Target, mitochondrial Rho GTPase 1-A-like from Percomorphaceae, possibly one domain of it: PQLTCVSFLLQLKLSCIKALTRIFKITDLDNDGILNDNELNFFQRTCFNTPLAPQALEDVKNVVRRNMADGVKDNGLTLKGFLFLHTLFIQRGRHETTWTVLRRFGYDDDLELTQEYLFPM
Starting nanobody, the first reference, numbered sequentially along the chain: QVQLQESGGGLVQAGGSLRLSCAASGYTVSNYETGWYRQAPGKEREFVAAIFFRGRTNYADSVKGRFTISRDNAKNTVYLQMNSLKPEDTAVYYCAAILGLNVLPAYWGQGTQVTVSS

In silico complex, binder last:
Amino acid sequence: PQLTCVSFLLQLKLSCIKALTRIFKITDLDNDGILNDNELNFFQRTCFNTPLAPQALEDVKNVVRRNMADGVKDNGLTLKGFLFLHTLFIQRGRHETTWTVLRRFGYDDDLELTQEYLFPM
Amino acid sequence: QVQLQESGGGLVQAGGSLRLSCAASGYTVSNYETGWYRQAPGKEREFVAAIFFRGRTNYADSVKGRFTISRDNAKNTVYLQMNSLKPEDTAVYYCAAILGLNVLPAYWGQGTQVTVSS
């Protein structure tokens, strides 16, 4: 499954970028192109069953801001920031963080949406 | 709720060995990053070792070749085997975890004291 998402250069493949873009848009509840603090904390709880403490949230934004000029806007993550963050996870060997997110939003190992996700009982 | 509990610290003579344990709950150690950090009096907390997804490890230069991080997935426990200990290894050793969107360790144990006498 890691090879489905990640190239030899530890970059996100297009199929994974497409999946993460869909996830970003679902998470962006007010559809303003920005994941605000409440959306990010809800995302963290949904995918990992733990809260994102306020200082940890600021650390995320600072790392993104320092490395991706367009990654933080209006004190939230843009799509570019969100994708950068997942690229960073991959480069730090945290592939399972990204796959936990993908599986939570219905993707199988081939980055296809499962029937149970598309047609919940 | 993530909980980390360190054990195995103590007093040891220079050149000796010690094995630290970090029992984890609230996450699966084989799926996320767990690491060891240390803090000597009057110094900033510094990275010692980490074990990542799929078992890749990383070490601070000052401990390479002497310290080994490992894990027991059945016990959800991470270990730090410390060999050839030096007085400069004296510190409180902390187990820490990085989960989800966190970019720095956000979950810490209480720490265990390691004292290396000359």
């Amino acid at each position: 499954p890691q090879l489905t998402c990640v190239s030899f250069l530890l970059q996100l493949k297009l199929s994974c970028i497409k999946a993460l873009t869909r996830i970003f848009k679902i998470t962006d509840l007010d559809n303003d192109g920005i994941l605000n603090d409440n959306e990010l904390n809800f995302f963290q709880r949904t995918c990992f069953n733990t809260p994102l403490a306020p200082q940890a949230l600021e650390d995320v934004k600072n790392v993104v801001r320092r490395n991706m000029a367009d990654g933080v806007k209006d004190n939230g993550l843009t799509l570019k920031g969100f994708l950068f963050l997942h690229t960073l996870f991959i480069q730090r060997g945290r592939h399972e963080t990204t796959w936990t997110v993908l599986r939570r939003f219905g993707y199988d190992d081939d980055l296809e949406l499962t029937q149970e996700y598309l047609f919940p009982m | 709720q993530v909980q980390l509990q360190e054990s195995g610290g103590g007093l040891v003579q220079a050149g000796g060995s010690l094995r630290l344990s970090c029992a984890a709950s609230g996450y699966t150690v084989s799926n996320y990053e767990t690491g060891w950090y240390r803090q000597a009096p009057g110094k900033e907390r510094e990275f010692v070792a980490a074990i990542f997804f799929r078992g890749r490890t990383n070490y601070a230069d000052s401990v390479k070749g002497r310290f080994t991080i490992s894990r027991d997935n059945a016990k959800n426990t991470v270990y730090l085997q410390m060999n050839s200990l030096k007085p400069e290894d004296t510190a409180v050793y902390y187990c820490a975890a990085i989960l989800g969107l966190n970019v720095l360790p956000a979950y810490w144990g209480q720490g265990t004291q390691v004292t290396v006498s000359s």

Every structure here is computed, and so is every verdict on whether a swap raises, lowers or preserves binding; nothing is measured.

## Trial 1: positions 54 and 105

Would arginine 54 to aspartate, together with proline 105 to tyrosine, be predicted to help or hurt the interaction with the target?

Result: Hurt. The variant is predicted to bind worse than the reference, which stays as it is. In the reference, the binder's Arg54, in CDR2, only grazes the target's Gln2, and Pro105, in CDR3, has no lasting contact. The variant's modelled pose is too uncertain to show what the new side chains do. With so little contact to lose, the contacts don't explain the drop.

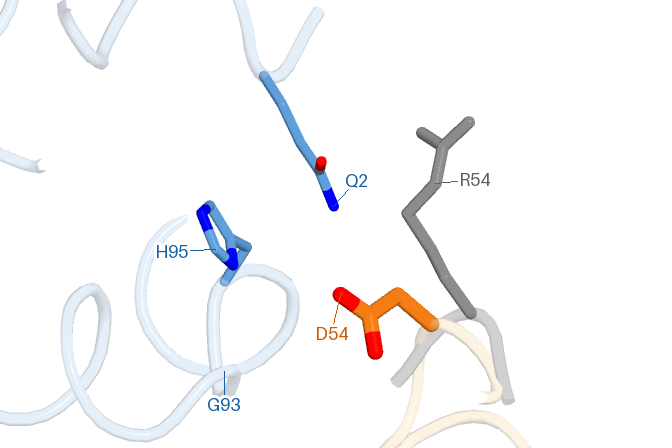
Arginine 54 to aspartate, the variant laid onto the earlier design's pose, with the old side chain gray, the new one orange and target residues Gln2, Gly93 and His95 blue. The close-ups each come from a single predicted structure, whose polar contacts are dashed; some don't hold up in repeat predictions, and the text doesn't count them.

## Trial 2: positions 54 and 100

Answer with up, down, or flat: how is the variant with arginine 54 to alanine and glycine 100 to proline predicted to affect binding?

Result: Down, and by a large margin in the prediction. The reference is kept. The binder's Gly100, in CDR3, makes a backbone hydrogen bond to the target's Arg94, while Arg54 merely brushes Gln2. No reliable pose comes back for the variant. Glycine has no side chain, so one likely problem is the added bulk at 100, though the two swaps are not separated.

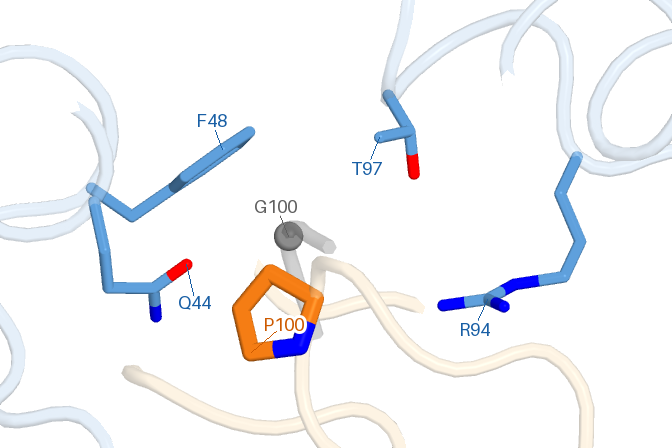
Glycine 100 to proline, with target residues Gln44, Phe48, Arg94 and Thr97.

## Trial 3: positions 100 and 104

If we make glycine 100 to isoleucine and leucine 104 to aspartate, do we lose predicted affinity?

Result: Yes, predicted affinity falls far below the reference, which carries on unchanged. Two CDR3 contacts are at stake: the backbone hydrogen bond from the binder's Gly100 to the target's Arg94, and the packing of the binder's Leu104 against the target's Asp59. Neither can be followed into the variant, whose pose is unreliable. Isoleucine also puts bulk where glycine has none, which may be part of the trouble.

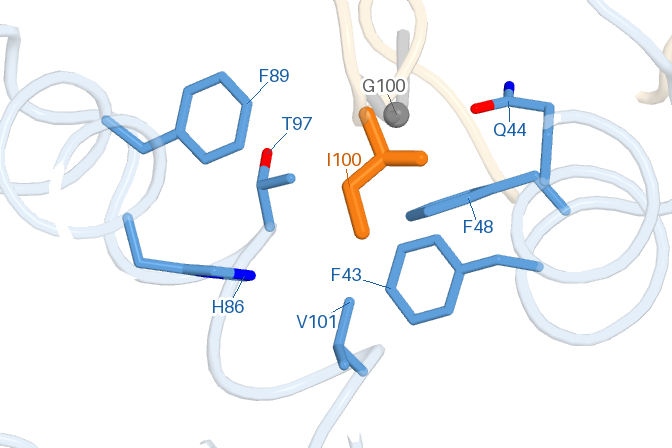
Glycine 100 to isoleucine, with target residues Phe43, Gln44, Phe48, His86, Phe89, Thr97 and Val101.

## Trial 4: positions 31 and 100

Characterise the predicted effect of asparagine 31 to aspartate plus glycine 100 to asparagine on binding to the target.

Result: Unfavourable: predicted binding suffers badly, and the reference stands. The binder's Asn31, in CDR1, lightly touches the target's Glu96, and Gly100 holds its backbone hydrogen bond to Arg94. The variant gives no dependable pose. Aspartate 31 would bring a negative charge towards the negative Glu96, a plausible cost, but the swap at 100 could equally be to blame.

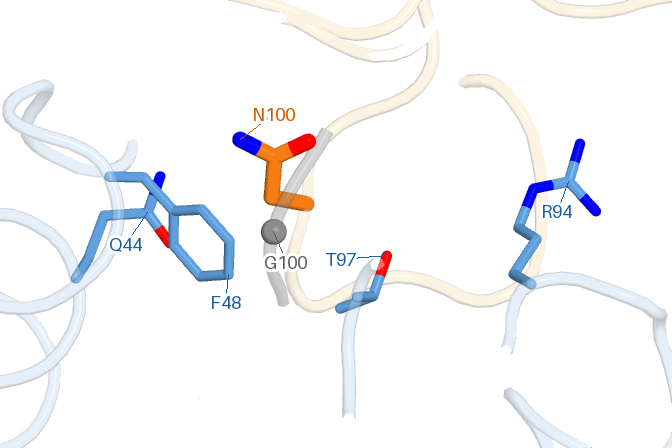
Glycine 100 to asparagine, with target residues Gln44, Phe48, Arg94 and Thr97.

## Trial 5: positions 53 and 101

Might the variant with phenylalanine 53 to tyrosine and leucine 101 to asparagine be expected to bind the target more poorly?

Result: Yes, much poorer binding is expected, so the reference does not change. The binder's Phe53, in CDR2, lies against the target's His95 and Glu96. Leu101, in CDR3, nestles against Phe43, Leu52 and Phe89 and makes a backbone hydrogen bond to Gln44. The variant's pose is too unsure to read. Polar asparagine probably suits those greasy target side chains poorly, but this pair alone cannot prove it.

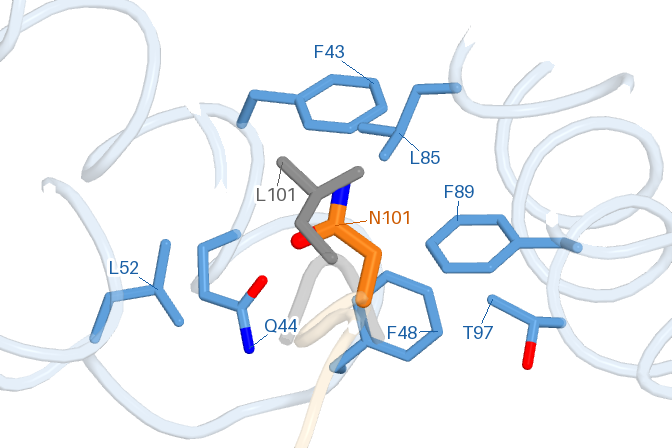
Leucine 101 to asparagine, with target residues Phe43, Gln44, Phe48, Leu52, Leu85, Phe89 and Thr97.

## Trial 6: positions 98 and 103

Does combining isoleucine 98 to valine with valine 103 to aspartate do anything to predicted binding at all?

Result: Yes, it weakens it greatly in the prediction, and the reference remains. Both residues are in CDR3. The binder's Ile98 covers the target's Arg94; Val103 sits against Asp59, Val60 and Val63, with a backbone hydrogen bond to Arg92. The variant's pose can't be trusted. Aspartate 103 would place a negative charge beside two valines and the negative Asp59, a likely mismatch.

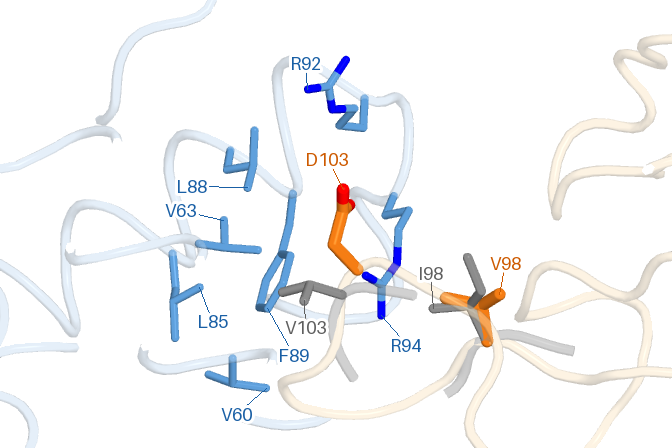
Valine 103 to aspartate and isoleucine 98 to valine, with target residues Val60, Val63, Leu85, Leu88, Phe89, Arg92 and Arg94.

## Trial 7: positions 54 and 100

Would arginine 54 to tyrosine, paired with glycine 100 to asparagine, be predicted to help or hurt the interaction with the target?

Result: Hurt, and severely by prediction; the reference is retained. The binder's Arg54 again has only a glancing contact with the target's Gln2 to give up, whereas Gly100 has its backbone hydrogen bond to Arg94. The model settles on no believable pose. Added bulk at 100 remains a reasonable suspect, but tyrosine 54 changes too, so the blame stays shared.

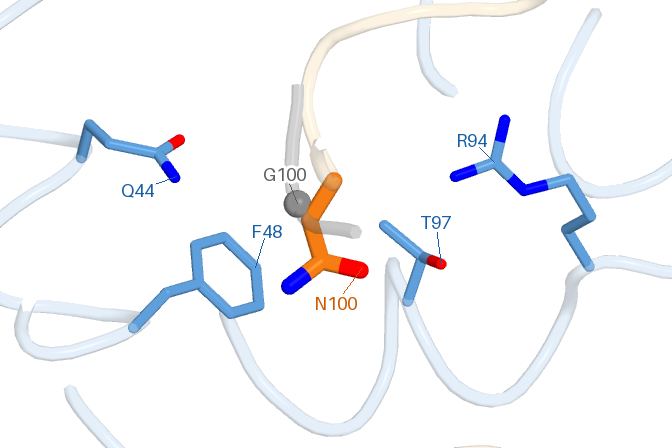
Glycine 100 to asparagine, with target residues Gln44, Phe48, Arg94 and Thr97.

## Trial 8: positions 99 and 102

Answer with up, down, or flat: how is the variant with leucine 99 to asparagine and asparagine 102 to glutamine predicted to affect binding?

Result: Up. Predicted binding improves, and both CDR3 swaps are carried into the new reference. The binder's Leu99 only skims the target's Gln44, Thr50 and Arg94; Asn99 hydrogen-bonds to Gln44 and to the backbone of Pro51, and touches Thr50 and Leu52. Gln102 gives up Asn102's side-chain bond to Gln44 but rests on Leu52 and Ala56, keeping the backbone bond to Arg94. Greasy leucine is perhaps a poor match for the polar neighbours at 99. The gain belongs to the pair.

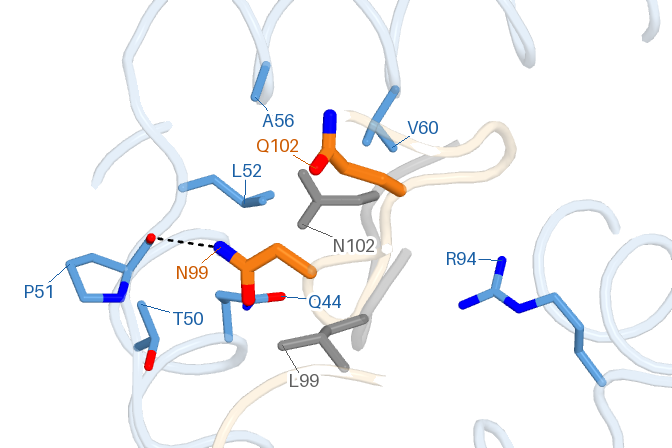
Asparagine 102 to glutamine and leucine 99 to asparagine, with target residues Gln44, Thr50, Pro51, Leu52, Ala56, Val60 and Arg94.

## Trial 9: positions 58 and 103

If we make asparagine 58 to phenylalanine and valine 103 to leucine, do we lose predicted affinity?

Result: Yes, predicted affinity falls steeply, and the reference is unchanged. The binder's Asn58, in CDR2, just reaches the target's Gly93. Val103 now lies against Val63, Leu88 and Arg92, with a backbone hydrogen bond to Arg94. The variant yields no pose worth interpreting. Leucine is as greasy as valine but larger, so a tight fit at 103 is one possible reason; the much bigger side chain at 58 is another change to weigh.

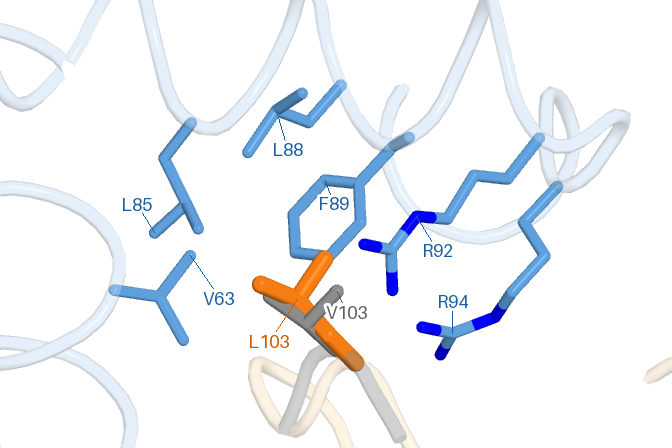
Valine 103 to leucine, with target residues Val63, Leu85, Leu88, Phe89, Arg92 and Arg94.

## Trial 10: positions 53 and 58

Characterise the predicted effect of phenylalanine 53 to proline plus asparagine 58 to aspartate on binding to the target.

Result: Unfavourable: binding is predicted to suffer, and the reference stays. The binder's Phe53 leans on the target's Phe48 and Thr100, and Pro53 keeps neither contact. Asp58 also loses the faint touch on Gly93. Elsewhere, Val103 gains Asp59 and Val60 but leaves Leu88, Ile98 leaves Arg94, and Asn99 leaves Leu52. The missing aromatic ring at 53 probably matters, though position 58 changes as well.

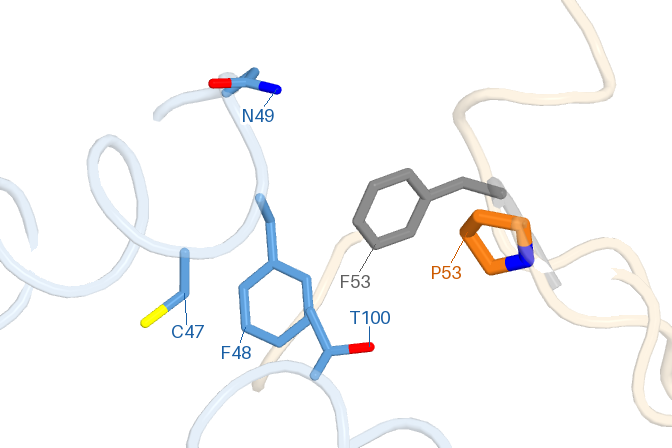
Phenylalanine 53 to proline, with target residues Cys47, Phe48, Asn49 and Thr100.

## Trial 11: positions 53 and 104

Might the variant with phenylalanine 53 to tyrosine and leucine 104 to glutamate be expected to bind the target more poorly?

Result: No; it is expected to bind better, and both swaps join the reference. The binder's Tyr53 keeps the contacts with the target's Phe48 and Thr100. Leu104 barely meets Arg92, whereas Glu104 forms a salt bridge with it, and Leu101 also picks up Leu40. The pairing of opposite charges is a likely contributor, but the two swaps arrive together and neither is isolated.

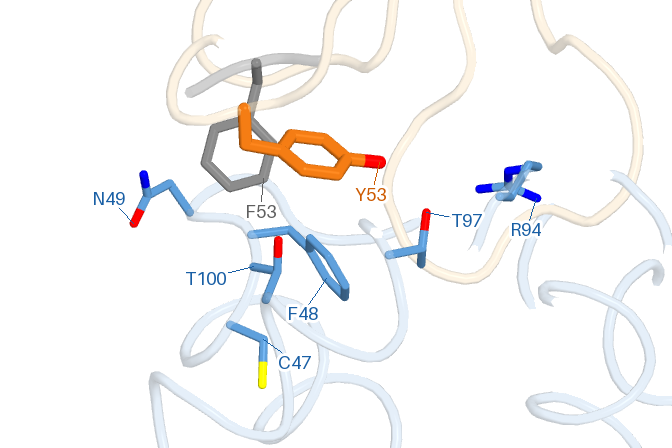
Phenylalanine 53 to tyrosine, with target residues Cys47, Phe48, Asn49, Arg94, Thr97 and Thr100.

## Trial 12: positions 103 and 105

Does making valine 103 to isoleucine along with proline 105 to tyrosine do anything to predicted binding at all?

Result: Yes, it weakens it in the prediction, so the reference holds. The binder's Val103 touches the target's Val63 and Leu88; Ile103 adds Leu85, Phe89 and a backbone hydrogen bond to Arg92. Position 105 stays free of lasting contact. Yet CDR2 loses ground: Phe52 leaves Arg94, Tyr53 leaves Thr100, and Asn58 drops its hydrogen bond to the backbone of Gly93. Those losses may outweigh the local gains.

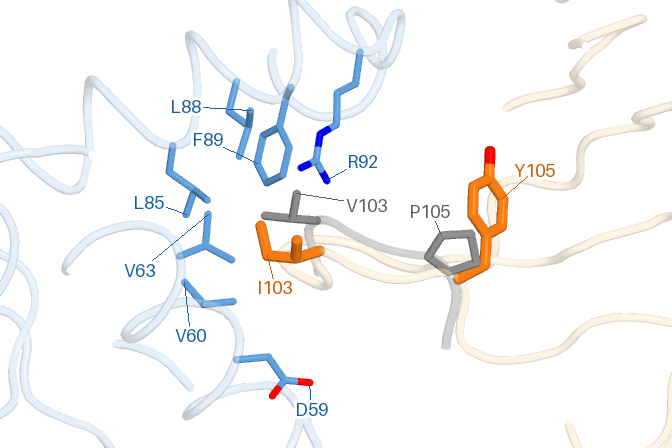
Valine 103 to isoleucine and proline 105 to tyrosine, with target residues Asp59, Val60, Val63, Leu85, Leu88, Phe89 and Arg92.

## Trial 13: positions 103 and 106

Would valine 103 to isoleucine, together with alanine 106 to proline, be predicted to help or hurt the interaction with the target?

Result: Hurt. Predicted binding is worse, and the reference is kept. The binder's Ile103 again reaches Leu85 and Phe89 on the target besides Val63 and Leu88. Position 106, in CDR3, has no stable contact before or after. Meanwhile Tyr32 loses Thr50 and Leu101 loses Leu40. Extra contact at 103 evidently does not guarantee a better prediction; the larger side chain may disturb its neighbours.

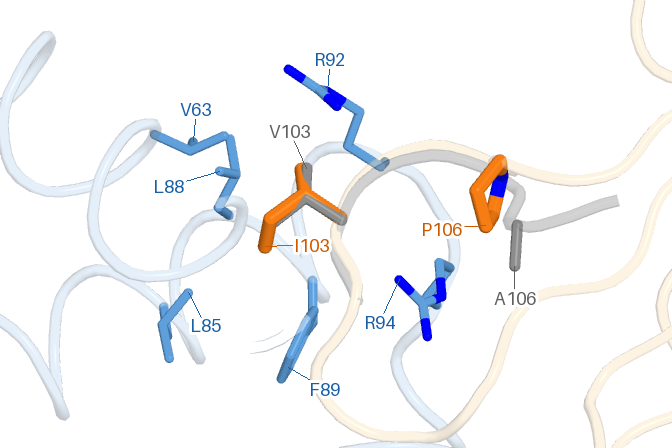
Valine 103 to isoleucine and alanine 106 to proline, with target residues Val63, Leu85, Leu88, Phe89, Arg92 and Arg94.

## Trial 14: positions 56 and 100

Answer with up, down, or flat: how is the variant with arginine 56 to glycine and glycine 100 to proline predicted to affect binding?

Result: Down, far down in the prediction; the reference remains. The binder's Arg56, in CDR2, lies along the target's Glu96 but also has the like-charged Arg103 nearby. Gly100 keeps its backbone hydrogen bond to Arg94. The variant has no trustworthy pose. Glycine 56 removes a positive charge beside the negative Glu96, a probable loss, while proline at 100 confuses the credit.

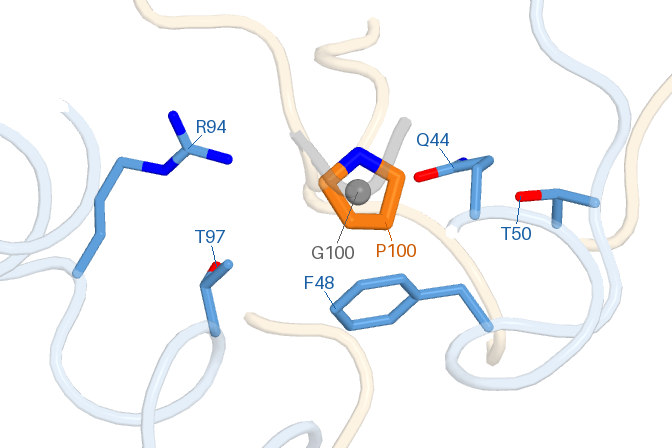
Glycine 100 to proline, with target residues Gln44, Phe48, Thr50, Arg94 and Thr97.

## Trial 15: positions 99 and 105

If we make asparagine 99 to alanine and proline 105 to tyrosine, do we lose predicted affinity?

Result: No, we gain it, by prediction, and both swaps enter the reference. The binder's Ala99 gives up Asn99's side-chain hydrogen bonds and its contact with Leu52, but rests on the target's Thr50 and makes a backbone hydrogen bond to Gln44. Tyr105 finds no lasting partner. Tyr53 gains Glu96 and a hydrogen bond to Thr97, while Phe52 loses Arg94 and Asn58 its bond to Gly93's backbone. The gains at Tyr53 may help, but the contacts don't settle which swap matters.

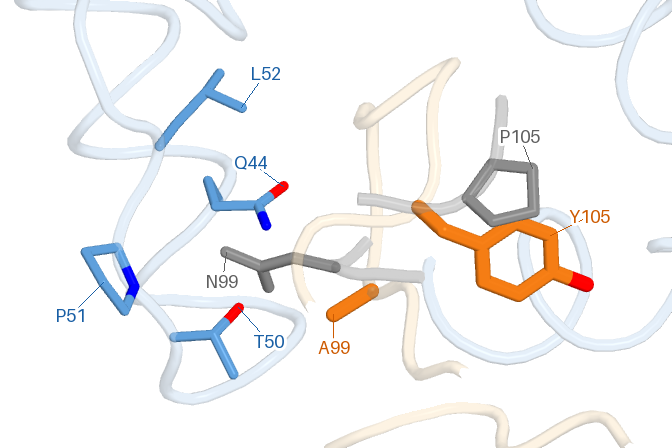
Asparagine 99 to alanine and proline 105 to tyrosine, with target residues Gln44, Thr50, Pro51 and Leu52.

## Trial 16: positions 103 and 106

Characterise the predicted effect of valine 103 to isoleucine plus alanine 106 to proline, now on the updated reference, on binding to the target.

Result: Unfavourable: predicted binding is worse, and the reference stands. The binder's Ile103 exchanges the target's Asp59 for Leu85, keeping Val60, Val63 and the backbone hydrogen bond to Arg92. Position 106 is still without a firm contact. Around them, Glu33 leaves Arg94, Ala99 loses its backbone bond to Gln44, and Leu101 leaves Leu85. These scattered losses are a plausible cause.

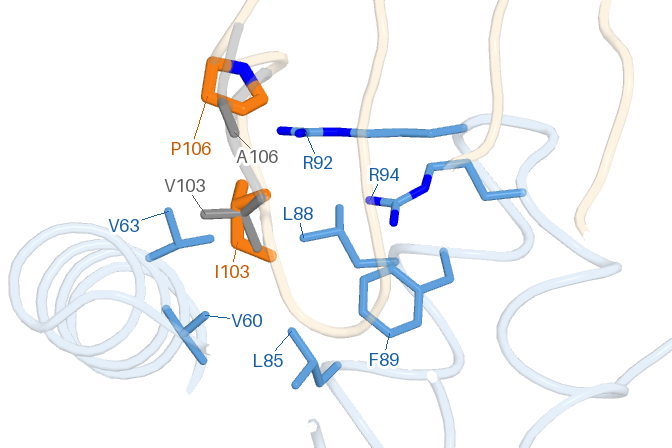
Valine 103 to isoleucine and alanine 106 to proline, with target residues Val60, Val63, Leu85, Leu88, Phe89, Arg92 and Arg94.

## Trial 17: positions 98 and 103

Might the variant with isoleucine 98 to alanine and valine 103 to isoleucine be expected to bind the target more poorly?

Result: Yes, far poorer binding is expected, and the reference does not move. The binder's Ala98 only grazes the target's Arg94, which Ile98 covers. Ile103 touches more of the target, including Leu88 and Phe89, but Glu33 and Tyr53 lose hydrogen bonds to Thr97. New contacts, among them a salt bridge from Glu104 to Arg66, don't rescue the prediction. The smaller side chain at 98 probably adds to the harm.

## Trial 18: positions 32 and 52

Does putting tyrosine 32 to leucine together with phenylalanine 52 to methionine do anything to predicted binding at all?

Result: Yes, it weakens it heavily in the prediction; the reference is retained. The binder's Tyr32, in CDR1, rests on the target's Thr50, which Leu32 scarcely meets. Met52, in CDR2, still lies against Glu96. Tyr53 and Arg54 gain backbone hydrogen bonds to Glu96, while Arg56 loses it. Two aromatic rings are gone, which may matter, but the contacts alone don't account for so large a drop.

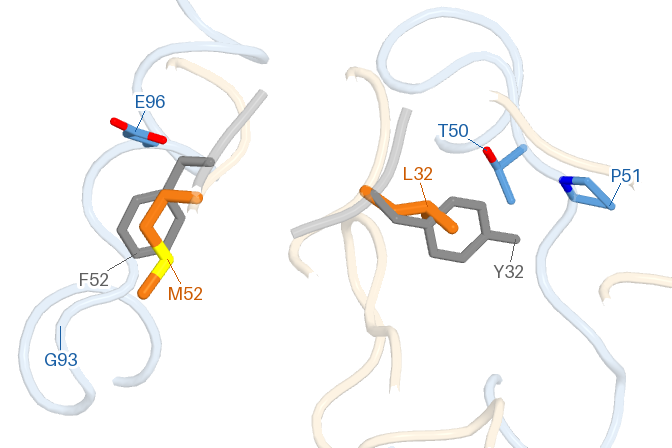
Phenylalanine 52 to methionine and tyrosine 32 to leucine, with target residues Thr50, Pro51, Gly93 and Glu96.

## Trial 19: positions 100 and 103

Would glycine 100 to threonine, joined with valine 103 to isoleucine, be predicted to help or hurt the interaction with the target?

Result: Hurt, by a wide predicted margin, and the reference is unchanged. The binder's Gly100 has its backbone hydrogen bond to the target's Arg94; Val103 has Asp59, Val60 and Val63, plus a backbone bond to Arg92. No pose is firm enough to show their fate. Threonine adds bulk at 100, a likely difficulty, with isoleucine 103 as a second possible cause.

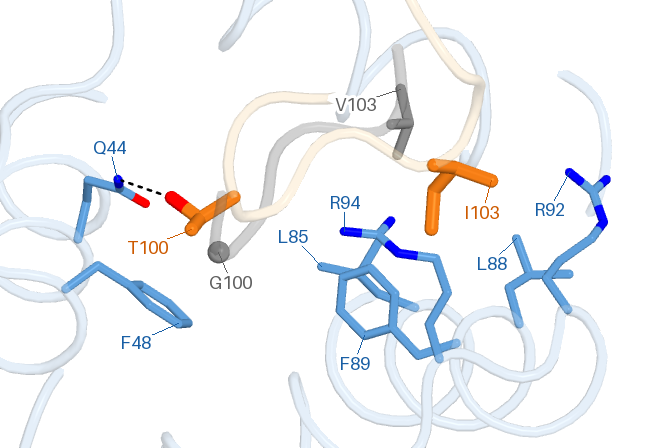
Valine 103 to isoleucine and glycine 100 to threonine, with target residues Gln44, Phe48, Leu85, Leu88, Phe89, Arg92 and Arg94.

## The best design

The best design is the reference left by trial 15. It differs from the start by phenylalanine 53 to tyrosine, leucine 99 to alanine, asparagine 102 to glutamine, leucine 104 to glutamate and proline 105 to tyrosine. It is predicted to bind far better than the start, with a confident modelled interface.

Final sequence: QVQLQESGGGLVQAGGSLRLSCAASGYTVSNYETGWYRQAPGKEREFVAAIFYRGRTNYADSVKGRFTISRDNAKNTVYLQMNSLKPEDTAVYYCAAIAGLQVEYAYWGQGTQVTVSS

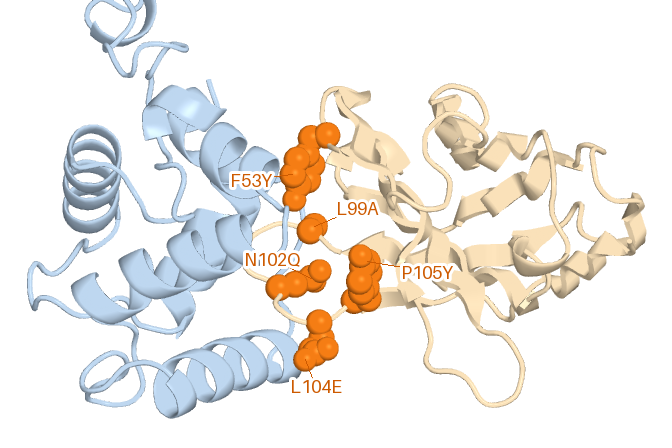
The whole final complex, with the target pale blue, the binder pale orange and the side chains that differ from the start as orange spheres.

## What does this target want from a binder?

The predictions favor a CDR3 that is greasy in the right places. Leu101 meets the target's Phe43, Leu52, Leu85 and Phe89, and its one polar replacement comes with a large loss. Val103 sits by Asp59, Val60 and Val63; aspartate, leucine and isoleucine there all appear in losing variants, though always with a second swap. Ile98 seems worth keeping over Arg94.

Position 100 is best left as glycine: proline, isoleucine, asparagine and threonine all accompany large predicted losses, again never alone. Position 99 is more forgiving, with asparagine and then alanine both arriving in improved variants.

In CDR2, an aromatic side chain at 53 looks useful, and tyrosine can also hydrogen-bond to Thr97. Arg56 suits the negative Glu96. In CDR1, Glu33 pairs with Arg94, and Tyr32 is safer left aromatic. Glutamate at 104 enters with a gain and a salt bridge to Arg92, but the final interface doesn't list that bridge, so its value is uncertain.

What to avoid, then, is bulk at 100, charge at 103 and polarity at 101, and the assumption that more contacts at one residue mean better predicted binding.